# Nanobody substitutions against 5-carboxymethyl-2-hydroxymuconate isomerase

The target is 5-carboxymethyl-2-hydroxymuconate isomerase from Francisellaceae.

Target sequence: MPHIIVEVSQKFDKQIVNNIIQKAQEYLINNLPTKLETFKNRVYVYDSCMVGGLTSEELIHLTIKILSGRRQEHLVNIANQLRSLLAKYLDTISLETKNYTLTLEILELAPAYVN

Starting nanobody, numbered sequentially along the chain: DVQLVESGGGLVQAGGSLRLSCAASGFTFSTYYMYWGRQAPGKGREWVSGILGLSGSTAYASSVKGRFTISRDNAKNTLYLQMNNLKPEDTALYYCVKENYYYNPSDPDGPLEDYWGQGTQVTVSS

Modelled complex:
């Protein structure tokens, strides 16, 4: 039951943001026991941000929520690998927005999660 | 084992067309981002075009956009690159590349090395 949530500004091309979600989804399908049909993904577009006191730097932040039951060390390693894979993708496709920070976290869904 | 076998390269005059193919095996082709890279003589490797496994969404380097078309046939485990209006600058060894999604517990923060085929030569004469 993964949820992929991306926070970006409107400066990022909608298709590129969609590709970030789908690439993260492809990675998770290959590295976790999950299925495509269980993903629930969305994008939040923020109006403003500041990174390290600078308004000139953009933020791309992924929050990935998954069911509990995986070792924390495994989740940390997945988060690191996925962040690196997404950073490589973004660098490869020559973004118009050159100054960005990419961050990612994996959270466990609450015990009171219903679907 | 991952195997990537490119074909379809050759000698072509400027303005001509070629279609490259890549036969893939040893992994679940349909769930992986695939791309074409190239290396011109005396230059580093350059990303040309990529395609997502699940959606089939594509992206292109600015130097080839509008001239090259990447596609995939997930039923045949085959990646394609249609190259139209070829220029001498397109002369290179073209590689089929599978993105590496393997988690490496020995180096969890390290770069992931992708899987590169042996390549197929494209030579565009002026």

All structures and binding outcomes here are computed predictions, not laboratory measurements.

## Y32S

What happens when the binder's Tyr32, in CDR1, becomes serine?

Result: The substitution is predicted to impair binding. Tyr32 hydrogen-bonds to and packs against the target's Asn30, whereas serine only grazes Asn30 and Glu26, probably because it is too short. The binder's Tyr103 also loses its hydrogen bond to target Asn77. The starting design remains the parent sequence.

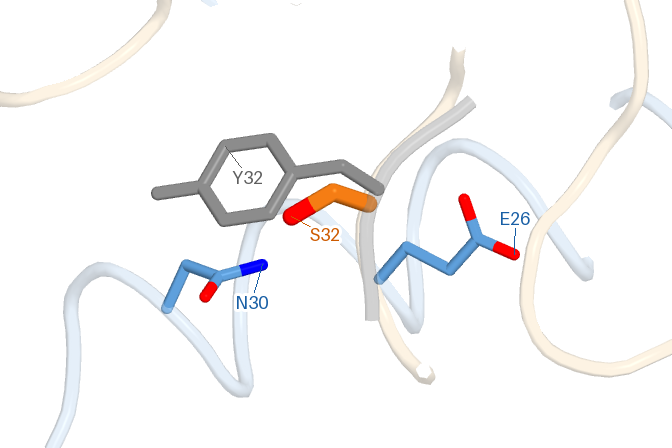
Y32S near target Glu26 and Asn30, with the old side chain gray, the new one orange and target residues blue. Each close-up shows one of several predicted models, with close polar atoms joined by dashes; only those that persist from model to model count as bonds in the text.

## L52Q/Y101M

How does a candidate fare with glutamine for Leu52 in CDR2 and methionine for Tyr101 in CDR3?

Result: Computed binding goes down sharply, and no reliable pose emerges. In the parent sequence, Leu52 rests on the target's Asn19, Lys23 and Glu26. Tyr101 packs against target Glu26, Tyr27, Asn30 and Leu85 and hydrogen-bonds to Glu26 and Asn31. Either substitution could be responsible, and neither is kept.

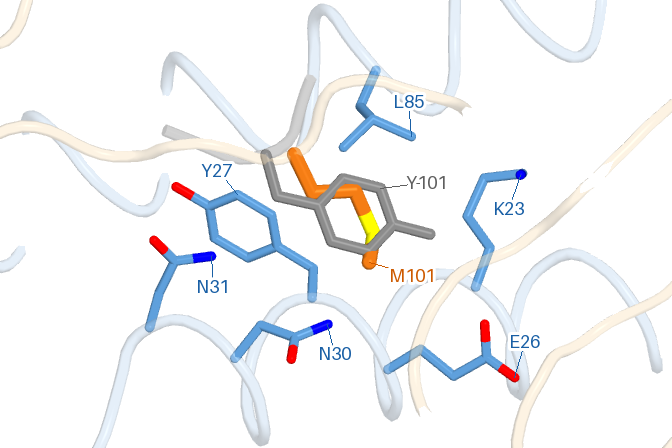
Y101M with target Lys23, Glu26, Tyr27, Asn30, Asn31 and Leu85.

## P108A

What does replacing Pro108 in CDR3 with alanine do?

Result: Predicted binding is essentially unchanged. Proline lies against the target's Asn77, while alanine makes no lasting contact, so that packing seems to contribute little. The parent sequence keeps Pro108.

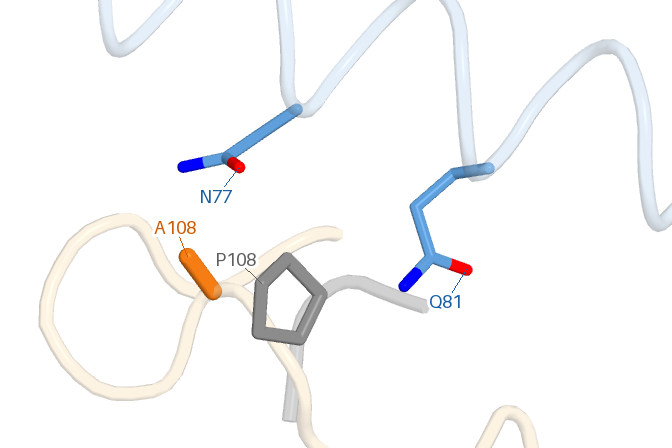
P108A near target Asn77 and Gln81.

## L52F

What if Leu52 in CDR2 becomes phenylalanine?

Result: The predicted effect is positive. Phenylalanine keeps leucine's contacts with the target's Asn19, Lys23 and Glu26 and adds Gln22 and Tyr89. Its broad ring probably covers this helical surface more fully, outweighing the lost contact between binder Leu112 and target Gln81. This candidate becomes the parent sequence.

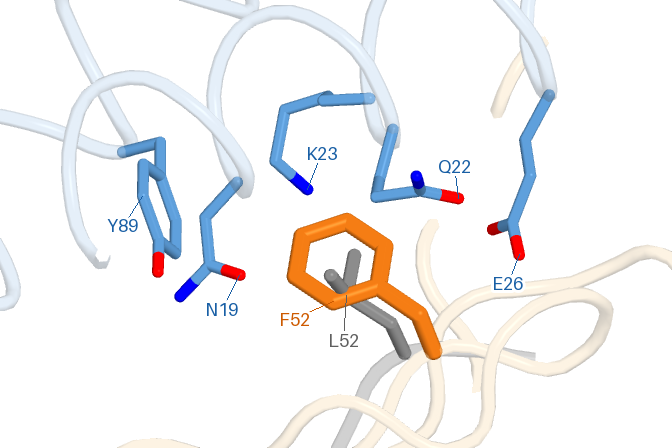
L52F with target Asn19, Gln22, Lys23, Glu26 and Tyr89.

## Y101R

How does arginine compare with Tyr101 in CDR3?

Result: The candidate ranks far worse and is dropped. Arginine still reaches the target's Asn30 and Leu85, but loses tyrosine's hydrogen bond to Glu26 and its packing on Glu26 and Tyr27. The binder's Tyr32, Phe52 and Tyr103 lose contacts too. A flexible, charged chain seems a poor replacement for a ring in this partly hydrophobic site.

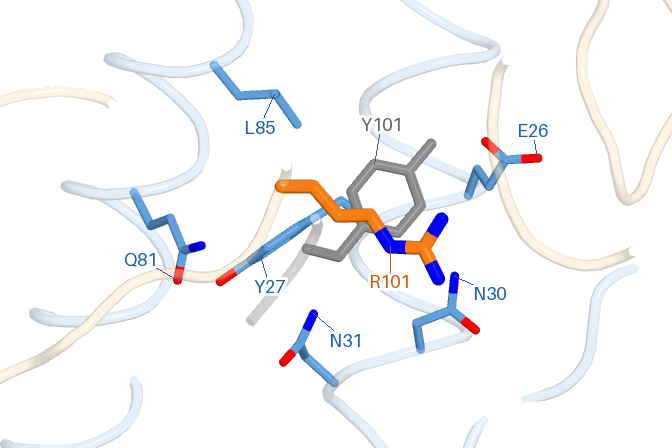
Y101R with target Glu26, Tyr27, Asn30, Asn31, Gln81 and Leu85.

## D114E

What follows from lengthening Asp114 in CDR3 to glutamate?

Result: Computed binding stays about level. Both acids form a salt bridge with the target's Lys88, and glutamate also packs against it. The binder's Tyr102 gains contacts with target Asn30 and Asn31, without evident benefit. Asp114 stays.

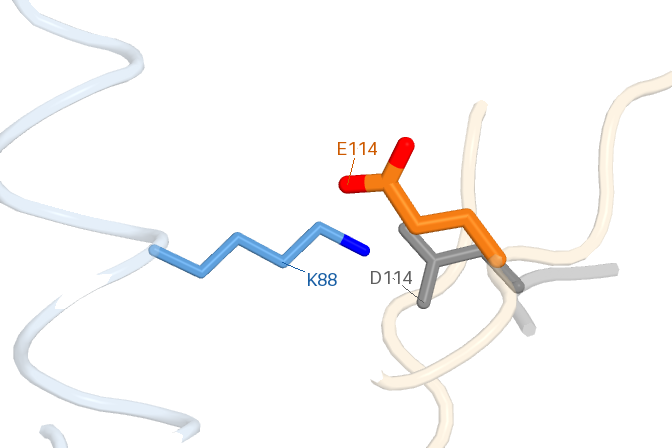
D114E beside target Lys88.

## Y33N/S57R

What happens with asparagine for Tyr33 in CDR1 and arginine for Ser57 in CDR2?

Result: Predicted binding is greatly reduced, and the binder cannot be placed with confidence. Tyr33 normally packs on the target's Tyr89 and makes a backbone hydrogen bond to Glu26, while Ser57 hydrogen-bonds to target Gln15 and Asn19. Losing the ring or crowding the serine's site could each explain the drop. The pair is discarded.

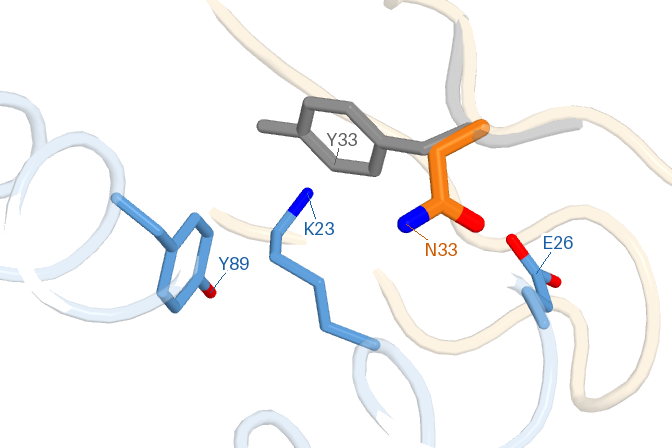
Y33N laid onto the parent sequence's pose, with target Lys23, Glu26 and Tyr89.

## Y33L/G53S

How does the binder respond to leucine for Tyr33 in CDR1 and serine for Gly53 in CDR2?

Result: The predicted effect is strongly negative. The binder adopts a different pose, with Leu33 against the target's Gln22 and Leu36 instead of Tyr89. Ser53 hydrogen-bonds to target Gln22, and the backbone bonds from both positions to Glu26 disappear. Tyr33 may help set the orientation, but its role is not isolated here. The parent sequence stands.

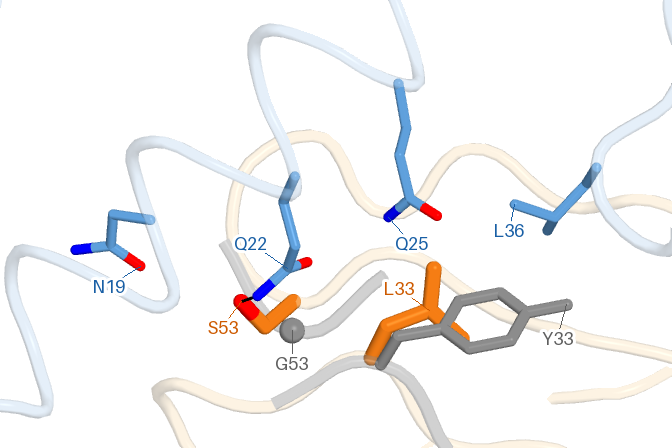
Y33L/G53S, the old binder laid onto the new pose, with target Asn19, Gln22, Gln25 and Leu36.

## Y32K

What is the effect of lysine in place of Tyr32 in CDR1?

Result: The candidate ranks about the same. Lysine packs on the target's Asn30 as tyrosine does, although the binder's Phe52 slips off target Tyr89. Set beside the serine result, this suggests that reach matters more than aromaticity here. Tyr32 is retained.

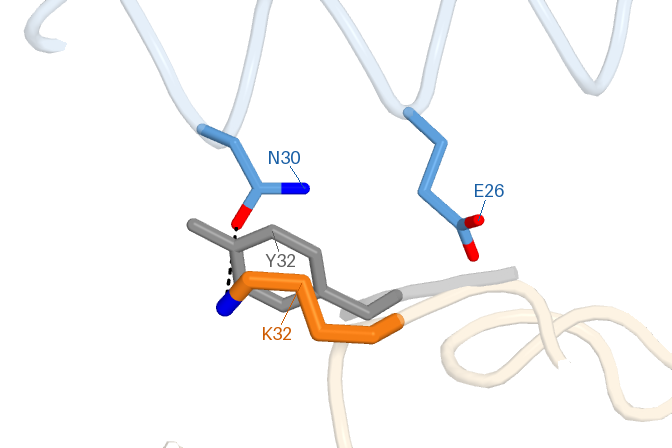
Y32K near target Glu26 and Asn30.

## Y32F/E99K

What if Tyr32 in CDR1 becomes phenylalanine while Glu99 in CDR3 becomes lysine?

Result: The pair is predicted to impair binding severely, leaving no dependable pose. In the parent sequence, Tyr32 touches the target's Asn30, and Glu99 forms a salt bridge with target Lys23 and packs on Leu85. Putting a positive charge opposite Lys23 is the likelier cause, since phenylalanine removes only a hydroxyl, but neither substitution is tested alone. Both are set aside.

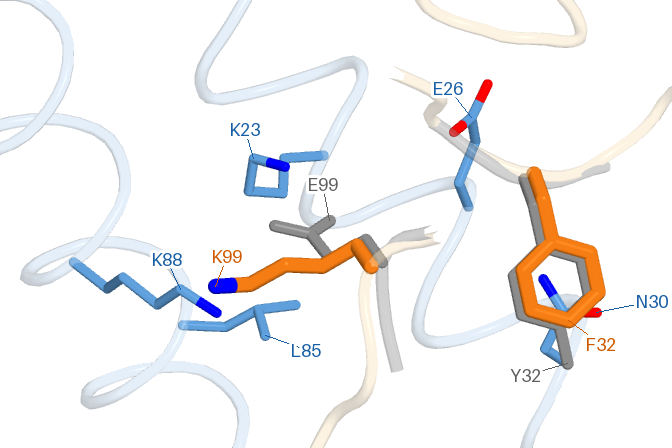
Y32F/E99K laid onto the parent sequence's pose, with target Lys23, Glu26, Asn30, Leu85 and Lys88.

## G53W/S106D

How does a candidate fare with tryptophan for Gly53 in CDR2 and aspartate for Ser106 in CDR3?

Result: Computed binding goes up. Tryptophan keeps glycine's backbone hydrogen bond to the target's Glu26 and adds packing on Glu26 and Ile29. The binder's Tyr35 gains contact with target Thr92, while its Thr31 and Tyr32 give up interactions with Asn30 and its Tyr33 loses the bond to Glu26.

Neither residue at binder position 106 touches the target steadily. Tryptophan's added surface is therefore a plausible explanation, though an unproven one. Both substitutions enter the parent sequence.

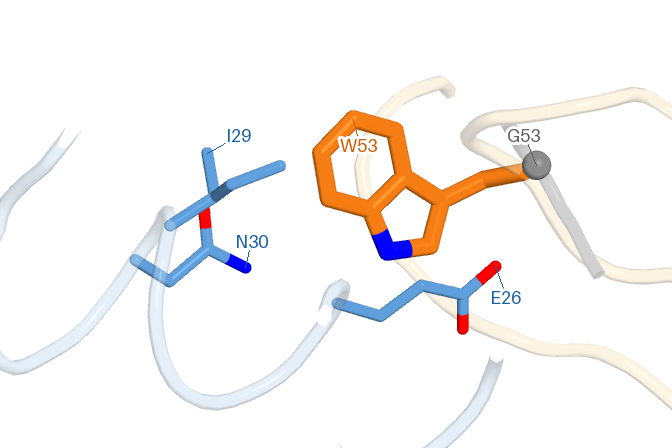
G53W with target Glu26, Ile29 and Asn30.

## Y101T

What does threonine do in place of Tyr101 in CDR3?

Result: Predicted binding is reduced. Tyrosine now packs against the target's Tyr27 and Leu85. Threonine keeps Tyr27, touches Glu26 and hydrogen-bonds to Asn30 and Asn31, but loses Leu85. The pose shifts, trading several contacts elsewhere. The new polar bonds apparently cannot replace a ring spanning Tyr27 and Leu85, a pair that arginine also fails to bridge. Tyr101 stays.

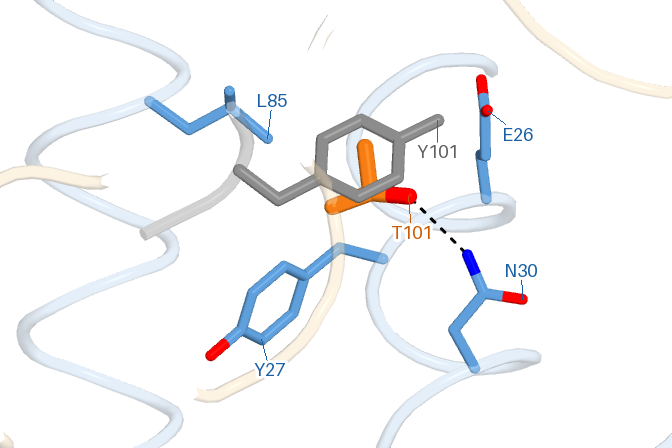
Y101T with target Glu26, Tyr27, Asn30 and Leu85.

## S55T

What happens when Ser55 in CDR2 becomes threonine?

Result: The substitution is predicted to improve binding. Threonine preserves serine's hydrogen bond to the target's Gln22 and also packs against that residue, probably thanks to its extra methyl group. The binder's Phe52 regains contact with target Tyr89. Thr55 is carried forward.

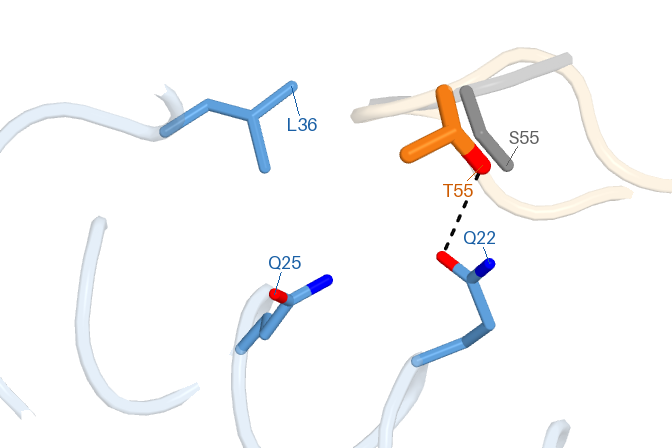
S55T with target Gln22, Gln25 and Leu36.

## F52S

How does serine compare with Phe52 in CDR2?

Result: Computed binding falls steeply. A hydrogen bond to the target's Glu26 replaces the ring's packing across Asn19, Gln22, Lys23, Glu26 and Tyr89. The binder's Thr55 and Glu99 also lose packing, and new contacts from its Ser57, Ala59 and Tyr60 do not compensate. As with L52F, this points to a site that rewards broad nonpolar coverage. Phe52 remains.

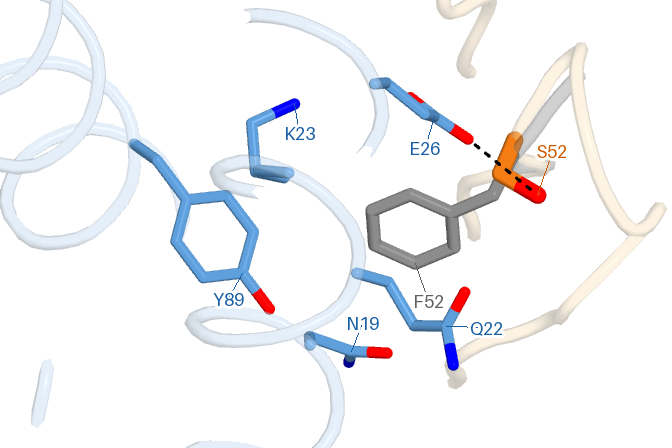
F52S with target Asn19, Gln22, Lys23, Glu26 and Tyr89.

## T55A/D114V

What follows from alanine for Thr55 in CDR2 together with valine for Asp114 in CDR3?

Result: The candidate ranks far worse, with no trustworthy pose. Alanine lacks the hydroxyl that bonds to the target's Gln22, and valine cannot form the salt bridge with target Lys88. Both losses may matter, but their shares cannot be separated. Neither substitution is adopted.

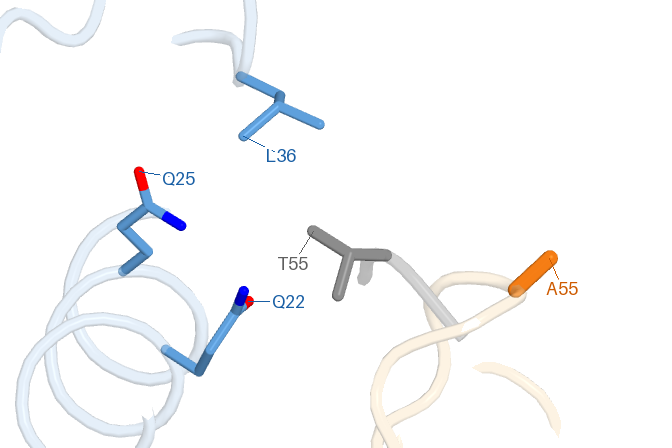
T55A laid onto the parent sequence's pose, with target Gln22, Gln25 and Leu36.

## L54N

What if Leu54 in CDR2 becomes asparagine?

Result: Predicted binding is much reduced. Leucine nestles against the target's Gln25, Glu26, Ile29 and Leu36. Asparagine keeps only the packing and backbone hydrogen bond with Glu26. Though similar in size, a polar amide probably suits the hydrophobic Ile29 and Leu36 poorly. The parent sequence keeps Leu54.

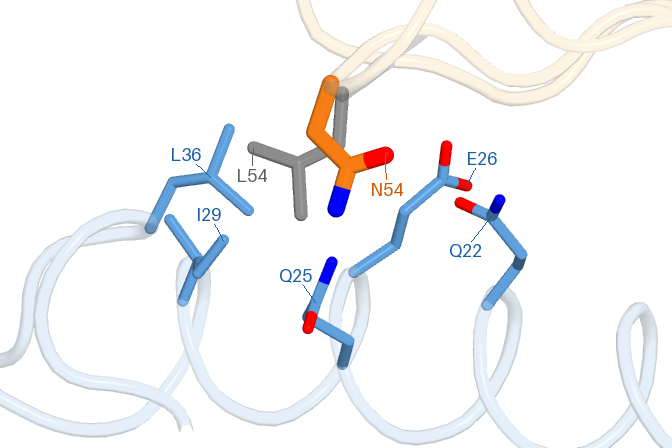
L54N with target Gln22, Gln25, Glu26, Ile29 and Leu36.

## D114E

How does glutamate for Asp114 in CDR3 fare in the current parent sequence?

Result: The predicted effect is negative. Glutamate again keeps the salt bridge to the target's Lys88 and packs against it. However, the binder's Asn100 loses its backbone hydrogen bond to Lys88, and its Glu99 loses packing on target Lys23 and Leu85. The longer acid may disturb this part of CDR3 at a cost that depends on context, since it is neutral in the earlier parent sequence. Asp114 is retained.

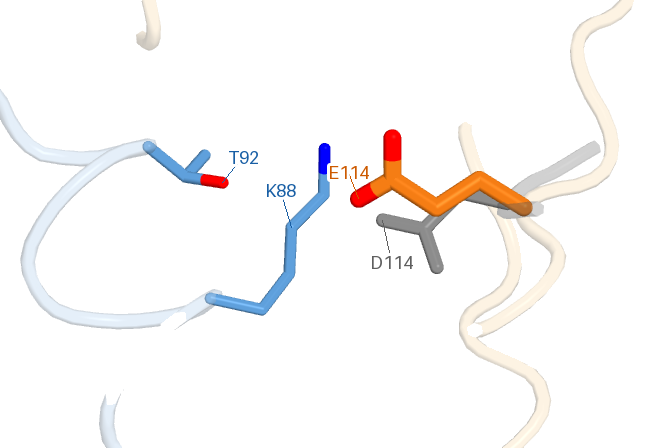
D114E with target Lys88 and Thr92.

## W53G/Y102G

What happens when glycine replaces both Trp53 in CDR2 and Tyr102 in CDR3?

Result: The candidate ranks worse and is not kept. Gly53 holds the backbone bond to the target's Glu26 but loses the packing on Glu26 and Ile29. The binder's Phe52 and Leu54 shed contacts, while its Thr31 and Tyr33 recover hydrogen bonds. Tyr102 has no stable target contact, and Gly102 only brushes target Gln81. The outcome fits a useful role for Trp53, though added CDR3 flexibility could also contribute.

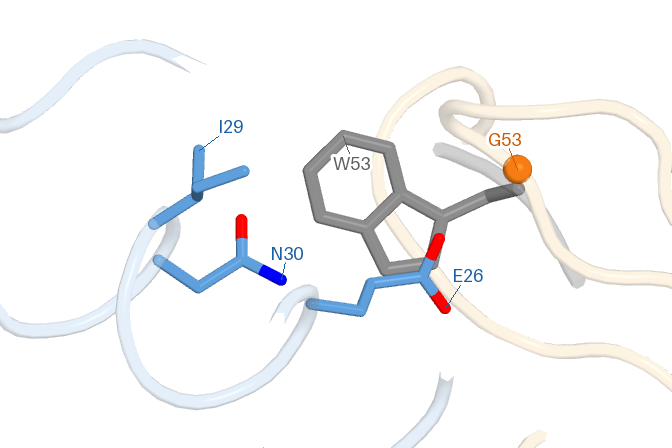
W53G with target Glu26, Ile29 and Asn30.

## L52F/G53W/S55T/S106D

The best design carries these four substitutions. It ranks far better than the starting nanobody, and its interface is predicted with confidence.

Final sequence: DVQLVESGGGLVQAGGSLRLSCAASGFTFSTYYMYWGRQAPGKGREWVSGIFWLTGSTAYASSVKGRFTISRDNAKNTLYLQMNNLKPEDTALYYCVKENYYYNPDDPDGPLEDYWGQGTQVTVSS

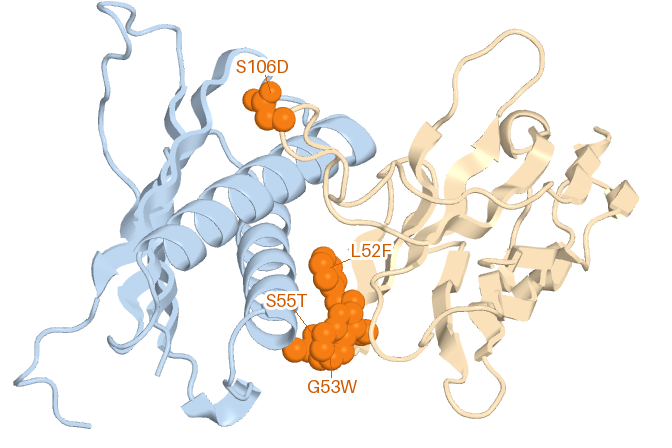
The whole final complex, with the target pale blue, the binder pale orange and the side chains that differ from the start as orange spheres.

## What the predictions favor against this target

The predictions favor close packing by CDR2 along the target's helical surface around Glu26. Binder position 52 does best with an aromatic ring reaching from target Asn19 to Tyr89. Position 54 favors hydrophobic leucine against Ile29 and Leu36, and position 55 favors threonine, which both bonds to and packs on Gln22. Tryptophan at 53 covers Ile29 and appears helpful, though it is never changed alone. The backbones of Trp53 and Leu54 both hydrogen-bond to Glu26.

In CDR3, the predictions favor Tyr101 spanning target Tyr27 and Leu85. Two binder acids meet target lysines: Glu99 pairs with Lys23, despite lying near the like-charged Glu26, and Asp114 pairs with Lys88, where glutamate offers no gain. Binder Tyr33 rests on Lys23, while Tyr35 and framework Trp47 cover Thr92, with Trp47 also reaching Ile93.

The substitutions to avoid are polar or charged replacements for Phe52, Leu54 and Tyr101, even those that add hydrogen bonds. Removing Tyr33 or either acidic charge also looks risky, although that evidence comes only from paired substitutions. Where tested, position 108 tolerates alanine, and position 32 accepts lysine but not the shorter serine.